# Mutations in a minibinder designed against OV-16 antigen

The starting design was a 78-residue helical minibinder, modelled with its first helix, the following loop and its third helix lying against the OV-16 antigen from Dorylaimia. All structures and effects described here came from computation, not from experiment.

Target sequence: MAEDVAGKFKEAGIVPDVLDKAPTEKLEVLFPGKPAVSLGDIFHTLDVRHAPKVSYPGKEGHYYSLIMIDPDNLSRENPCQAEWIQWMVLNIPYDAISAGMMSRHLVGYMIPGPQPRTGLHRFVFLLFEHHMRKLNQPSIKSRAKFKVREFMAKHKLSDPVAGNYFLSQHEG

Starting binder sequence: GIELSEDEREDYKWIFRQALYYGATKKGEDAEEVTDEMVQEYLETLEELGLREFRERYFDIFKDYLEDSGLIKIFLER

On the binder's first helix, Asp7, Glu10 and Asp11 formed salt bridges with target Arg117, Trp14 lay along the target loop from Gly113 to Pro116, and Tyr21 and Tyr22 met target Ile111 and Met110, respectively. Binder residues 30 to 32 faced target Arg49 and His50, while the third helix reached target Trp84, Met110 and Arg143. Each mutant was made from, and compared with, the best design so far, termed the baseline.

## Y22M and V34A

Binder Tyr22, on the first helix, rested against target Met110, whereas Val34, in the loop, had no stable contact with the target. Replacing them with methionine and alanine decreased predicted affinity, and the mutant could not be placed reliably. Either the lost aromatic ring or weaker support for the loop may have been responsible.

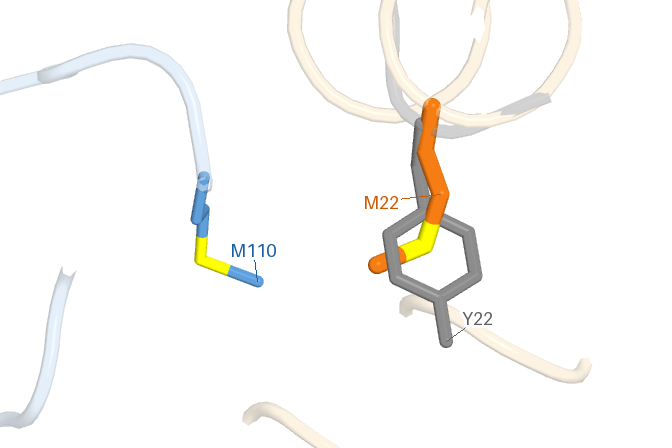
Y22M overlaid on the earlier pose near Met110, with the old side chain gray, the new one orange and target residues blue. The close-ups each come from a single predicted structure, whose polar contacts are dashed; the discussion ignores those that don't recur across predictions.

## D11W and D30L

These mutations exchanged two binder aspartates for hydrophobic residues. Asp11 had paired with target Arg117, and Asp30 had hydrogen-bonded to target His50. Predicted affinity fell sharply, and no dependable pose emerged. Neither replacement could reproduce those polar interactions, although their separate costs were unknown.

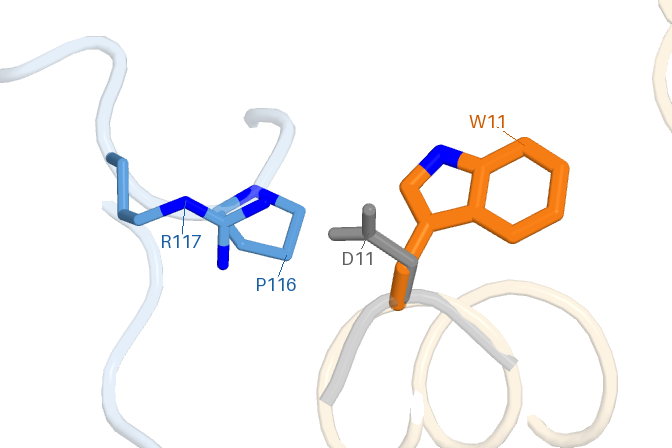
D11W overlaid on the earlier pose beside target Pro116 and Arg117.

## A31P

Ala31, in the binder's loop, lay against target Arg49. With proline in its place, predicted affinity increased, and the mutant became the baseline. Pro31 contacted target His50 and Ile111 as well as Arg49. Its ring probably supplied more packing surface and, by restricting the backbone, may have steadied the loop.

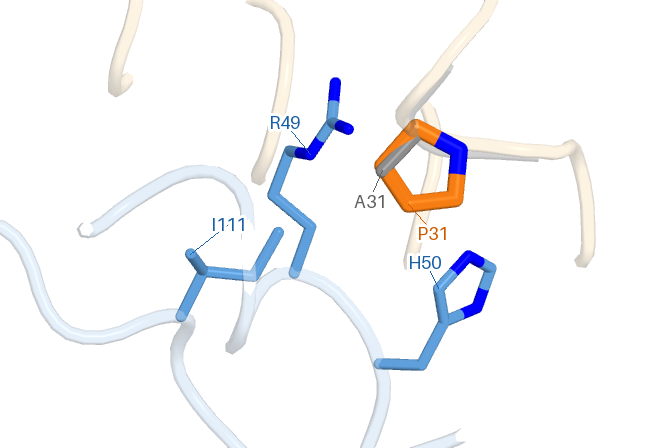
A31P with target Arg49, His50 and Ile111.

## D30L and Y65F

In this baseline, binder Asp30 only grazed target His50, and Tyr65, on the third helix, only grazed target Met110. Introducing leucine and phenylalanine produced a large decrease in predicted affinity. The pose shifted: Phe65 reached target Trp84, Leu30 found no lasting partner, and binder Tyr21 and Pro31 lost their packing on target Arg49. New contacts elsewhere, including binder Tyr22 with target Arg143, apparently did not compensate.

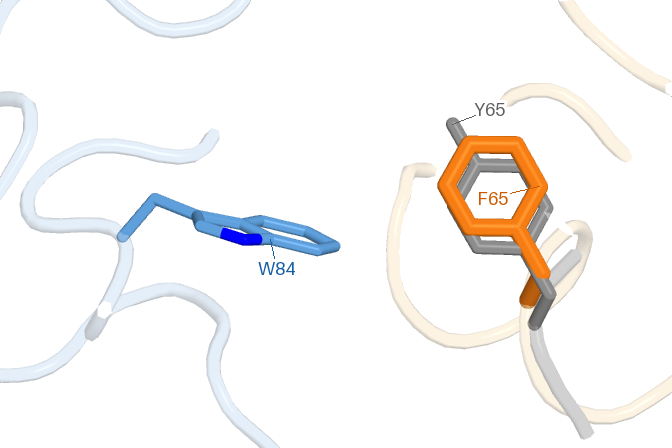
Y65F beside target Trp84, with the old binder overlaid on the new pose.

## D7N and E10N

Binder Asp7 and Glu10 both formed salt bridges with target Arg117, and Glu10 also touched target Pro116 and hydrogen-bonded to His170. When both became asparagine, predicted affinity decreased greatly and the binding mode was left uncertain. Because asparagine is polar but neutral, the result suggested that this site needed negative charge.

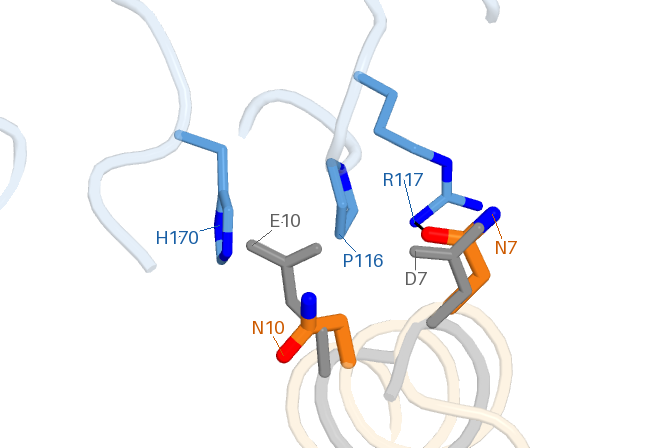
D7N and E10N near target Pro116, Arg117 and His170.

## W14I

Binder Trp14 hydrogen-bonded to the backbone of target Gly113 and Pro114 and packed against Gly113, Gln115, Pro116 and His170. Isoleucine at this position was enough to cause a steep drop in predicted affinity, with no reliable pose. Although hydrophobic, it lacks both the broad indole face and the ring NH, the two features that probably fitted tryptophan to this exposed stretch of backbone.

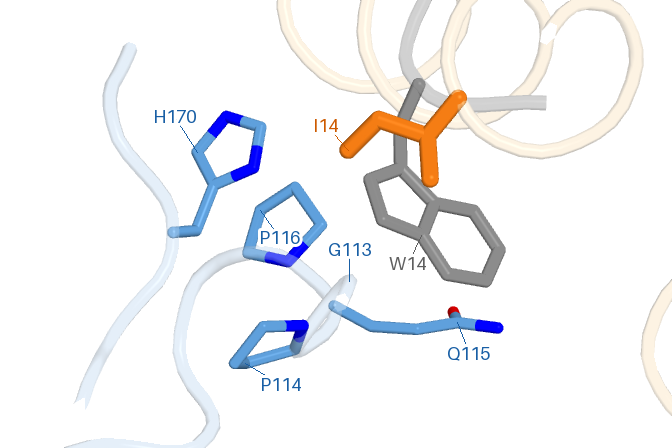
W14I beside target residues Gly113 to Pro116 and His170.

## Q18H and Y21E

On the binder's first helix, Gln18 brushed target Ile111, Pro112 and Gly113, while Tyr21 packed against target Arg49 and Ile111. The histidine and glutamate mutant had much lower predicted affinity and could not be positioned with confidence. Histidine may have fitted poorly, or a charge may have been unwelcome beside the nonpolar Ile111.

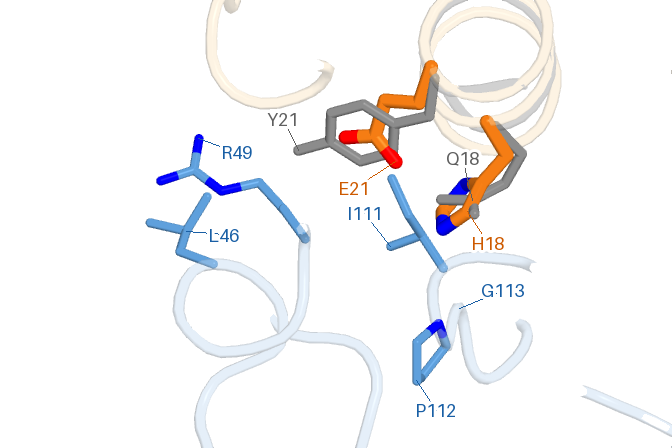
Q18H and Y21E overlaid on the earlier pose near target Arg49 and Ile111 to Gly113.

## E10H and Q18S

Histidine replaced binder Glu10, the partner of target Pro116, Arg117 and His170, and serine replaced Gln18, which lightly touched the target loop around Pro112. A large decrease in predicted affinity followed, again without a trustworthy pose. Loss of the Glu10 salt bridge was a plausible cause, but shortening Gln18 could also have contributed.

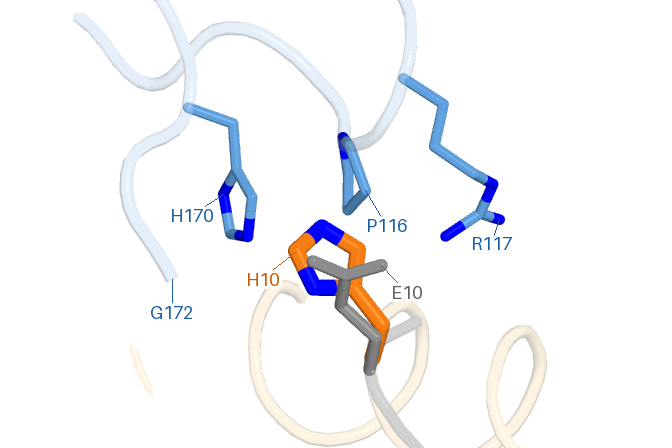
E10H overlaid on the earlier pose among target Pro116, Arg117, His170 and Gly172.

## Y22E

Here binder Tyr22, which packed on target Met110, was changed to glutamate. Predicted affinity was essentially unchanged, and the baseline was kept. Glu22 made only slight contact with Met110, and binder Asp68 lost its salt bridge to target Arg143. The ring therefore seemed dispensable in this baseline, which cast some suspicion on V34A in the earlier Y22M mutant.

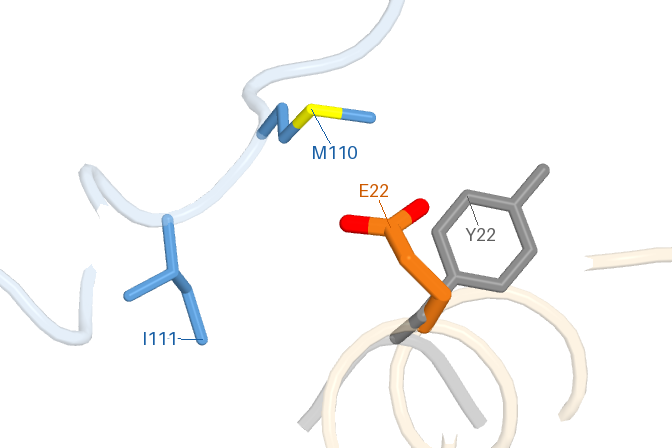
Y22E near target Met110 and Ile111.

## D7E

Binder Asp7, which lay against target Arg117 and formed a salt bridge with it, was lengthened to glutamate. This left predicted affinity about the same, so the mutation was not adopted. Glu7 preserved both interactions, presumably because the flexible arginine could accommodate an acid of either length.

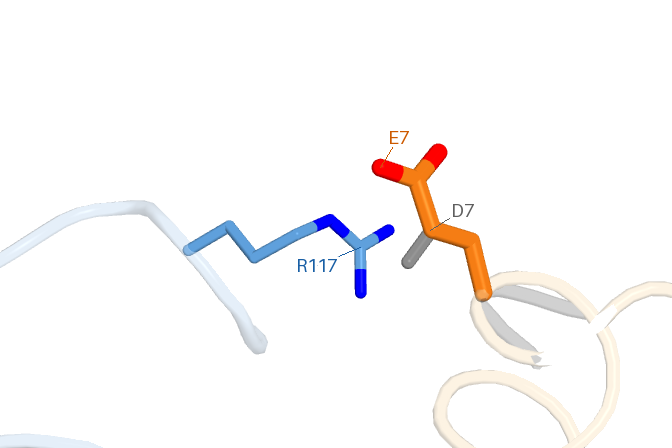
D7E beside target Arg117.

## D7L and W14L

Leucine was placed at two sites on the binder's first helix, replacing Asp7, a partner of target Arg117, and Trp14, which covered the neighbouring target loop. Predicted affinity decreased severely, and no convincing pose was found. Given the W14I result, losing the indole could have been sufficient, so little could be inferred about position 7.

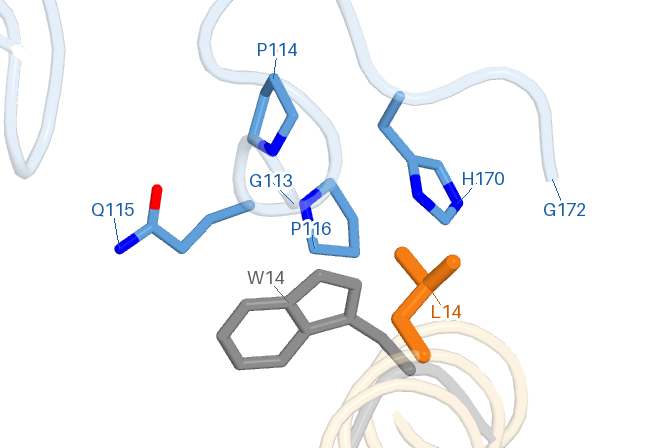
W14L overlaid on the earlier pose near target Gly113 to Pro116 and His170.

## Y65F and S69A

On the binder's third helix, Tyr65 made marginal contact with target Met110, and Ser69 lay against target Trp84. Removing both hydroxyl groups increased predicted affinity, giving a new baseline.

Phe65 and Ala69 both packed on Trp84. Binder Tyr22 gained contacts with target Trp84 and Arg143, and binder Gln18 with target Gly113, although Tyr21 and Pro31 lost packing on target Arg49. A more hydrophobic surface probably suited the target's indole, but neither mutation was tested alone. Since Y65F was accommodated here, D30L became the likelier cause of their earlier joint decrease.

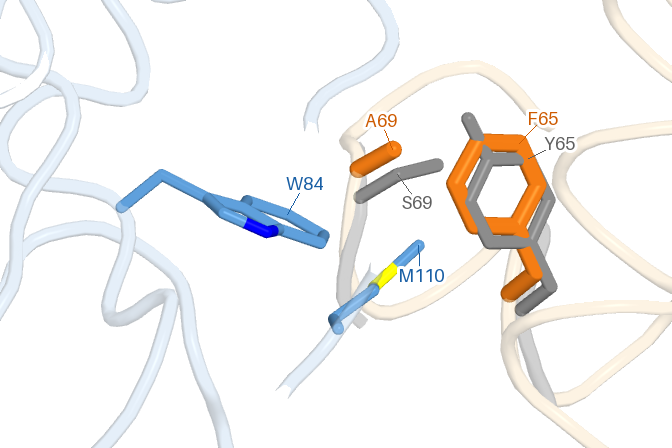
Y65F and S69A near target Trp84 and Met110, with the old binder overlaid on the new pose.

## E10M and F65W

Binder Glu10, bonded to target Arg117 and His170, became methionine, and Phe65, resting on target Trp84, became tryptophan. Together they lowered predicted affinity substantially. In a shifted pose, Met10 packed on target Pro116 and His170 without the polar bonds, Trp65 only skimmed target Met110, and binder Tyr22 left both Trp84 and Met110. The missing charge, the bulkier ring or both may have been to blame.

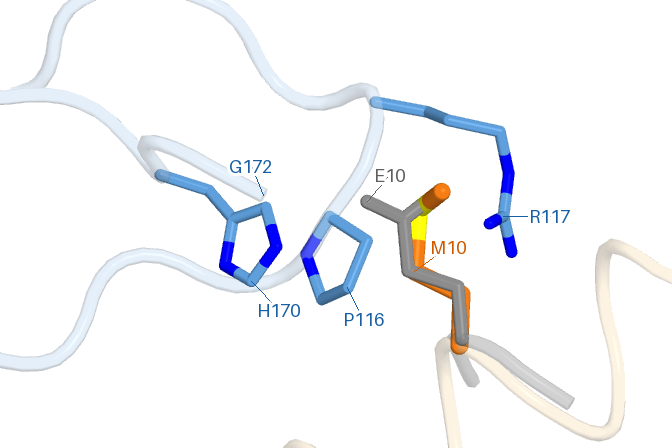
E10M among target Pro116, Arg117, His170 and Gly172.

## W14Q and Y21W

Glutamine replaced binder Trp14, still bonded to the target backbone at Gly113 and Pro114. Tryptophan replaced Tyr21, which now hydrogen-bonded to target Arg49 and packed on Ile111. The mutant showed a marked decrease in predicted affinity and had no well-defined pose. Glutamine can donate hydrogen bonds but offers no aromatic face, a likely deficit at position 14, although Y21W may have added to the loss.

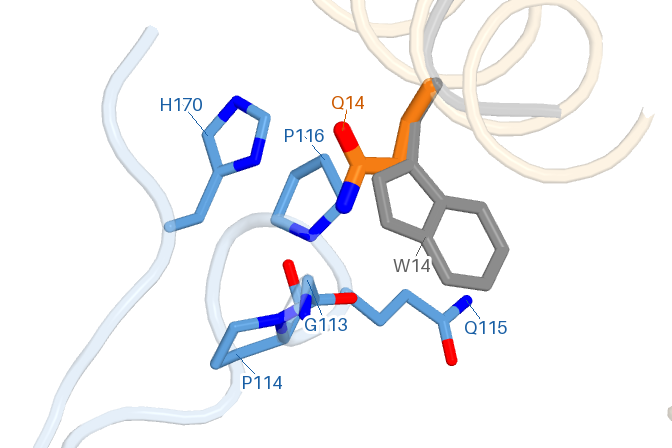
W14Q overlaid on the earlier pose near target Gly113 to Pro116 and His170.

## Y21D and A69S

Binder Tyr21, contacting target Arg49 and Ile111, was changed to aspartate, while Ala69, against target Trp84, reverted to serine. Predicted affinity dropped considerably. Asp21 formed a salt bridge with Arg49 and Ser69 still touched Trp84, but binder Arg17 came close to the like-charged Arg49, and binder Gln18, Tyr22 and Thr25 lost contacts with target Gly113, Trp84 and Gly108, respectively. The new ion pair apparently could not offset the repulsion and poorer packing.

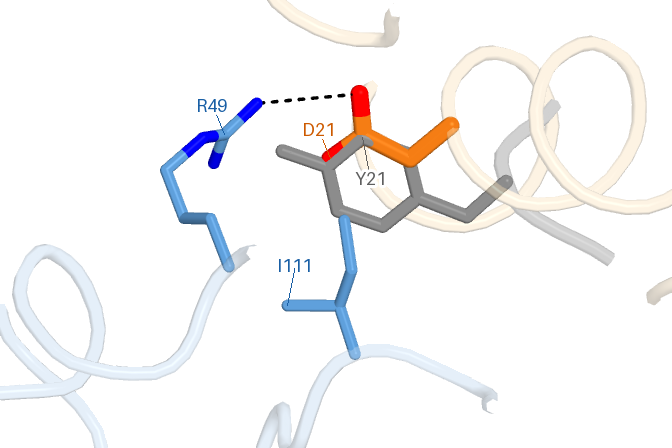
Y21D beside target Arg49 and Ile111.

## Y21Q and E32S

Binder Tyr21, next to target Arg49 and Ile111, became glutamine. Glu32, a loop residue that formed a salt bridge with Arg49 and a hydrogen bond with target His50, became serine. Predicted affinity increased, and both mutations entered the baseline. Gln21 only lightly touched Ile111, and Ser32 made a backbone hydrogen bond to Arg49. These sparser contacts did not explain the gain, but indicated that neither original side chain was essential.

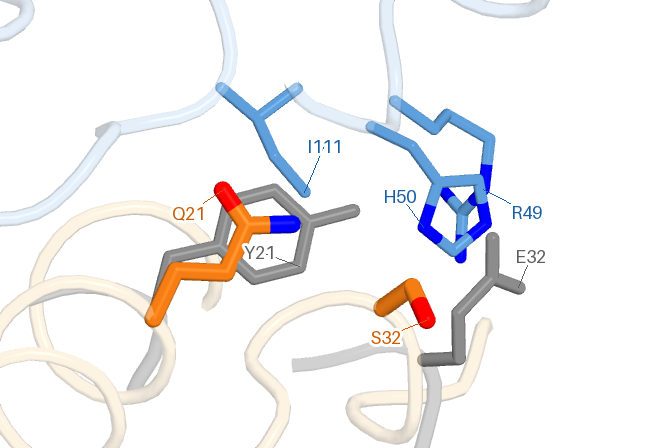
Y21Q and E32S with target Arg49, His50 and Ile111.

## D7E and T25N

Binder Asp7, paired with target Arg117, was again changed to glutamate, this time with asparagine replacing Thr25, which packed on target Gly108 from the first helix. There was no appreciable change in predicted affinity, and the baseline stood. Glu7 touched Arg117 without a salt bridge, while Asn25 hydrogen-bonded to the backbone of target Tyr109. The effects may have been small or may have cancelled.

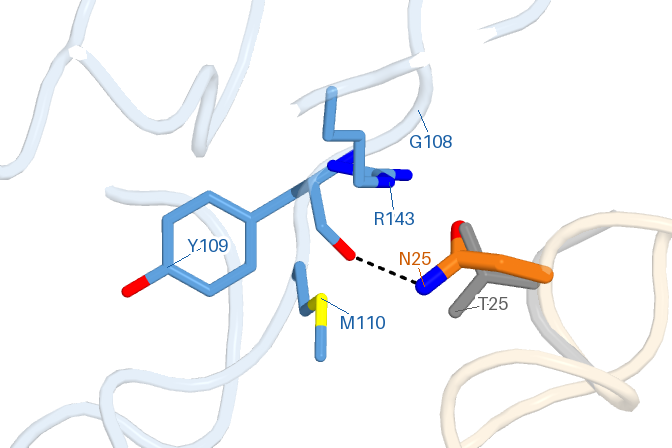
T25N near target Gly108, Tyr109, Met110 and Arg143.

## Y12R and F62L

Neither binder Tyr12, on the first helix, nor Phe62, on the third, made consistent contact with the target. With arginine and leucine in their places, predicted affinity held roughly level, and the baseline was retained. Binder Arg17 moved near the like-charged target Arg49, but both new residues stayed off the interface, which probably accounted for their small effect.

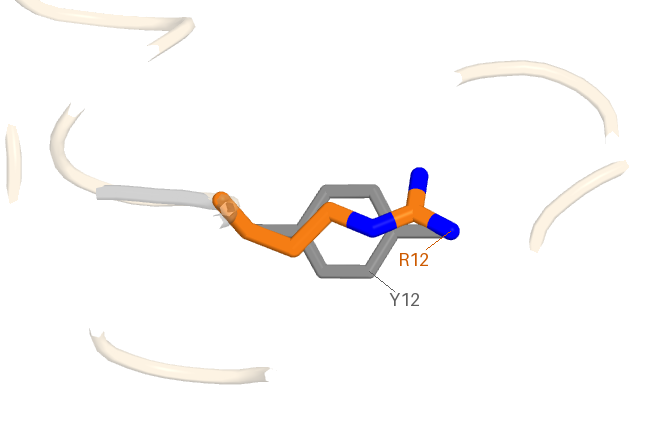
Y12R, with no target residue close enough to be drawn.

## The final design and what the predictions favored

The best design carried Y21Q, A31P, E32S, Y65F and S69A. Its predicted affinity was far higher than that of the starting design, and its interface was modelled with confidence.

Final binder sequence: GIELSEDEREDYKWIFRQALQYGATKKGEDPSEVTDEMVQEYLETLEELGLREFRERYFDIFKDFLEDAGLIKIFLER

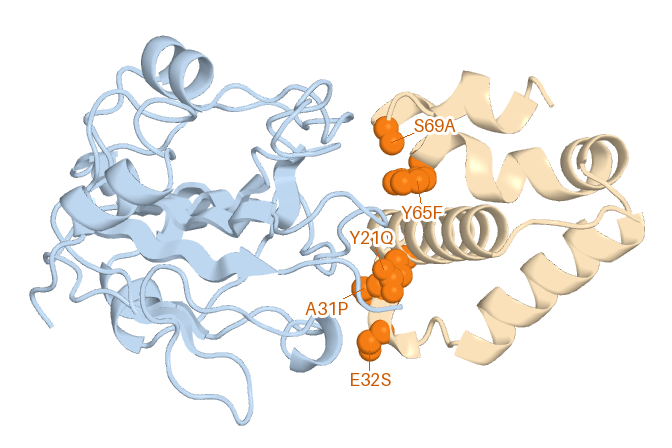
The final complex, with the target pale blue, the binder pale orange and side chains that differ from the start shown as orange spheres.

The predictions favored tryptophan at binder position 14, where it could both cover the target's proline-rich loop and hydrogen-bond to its backbone. They also favored acids at positions 7, 10 and 11 around target Arg117, with either aspartate or glutamate serving at 7. Every mutant that removed Trp14 or one of these acids had much lower predicted affinity, although only Trp14 was removed in isolation.

Against target Trp84, the favored pairing was a nonpolar phenylalanine at binder position 65 and a small alanine at 69. Binder Tyr22 joined this patch, and Asp68 hydrogen-bonded to target Ser142 and the backbone of Arg143 and Ala144. Near target Arg49 and Ile111, the predictions favored proline at binder position 31, with neutral, polar residues at 21 and 32. Leucine at 30, an acid at 21 and tryptophan at 65 appeared only in double mutants with large predicted losses, making them choices to avoid on weaker evidence.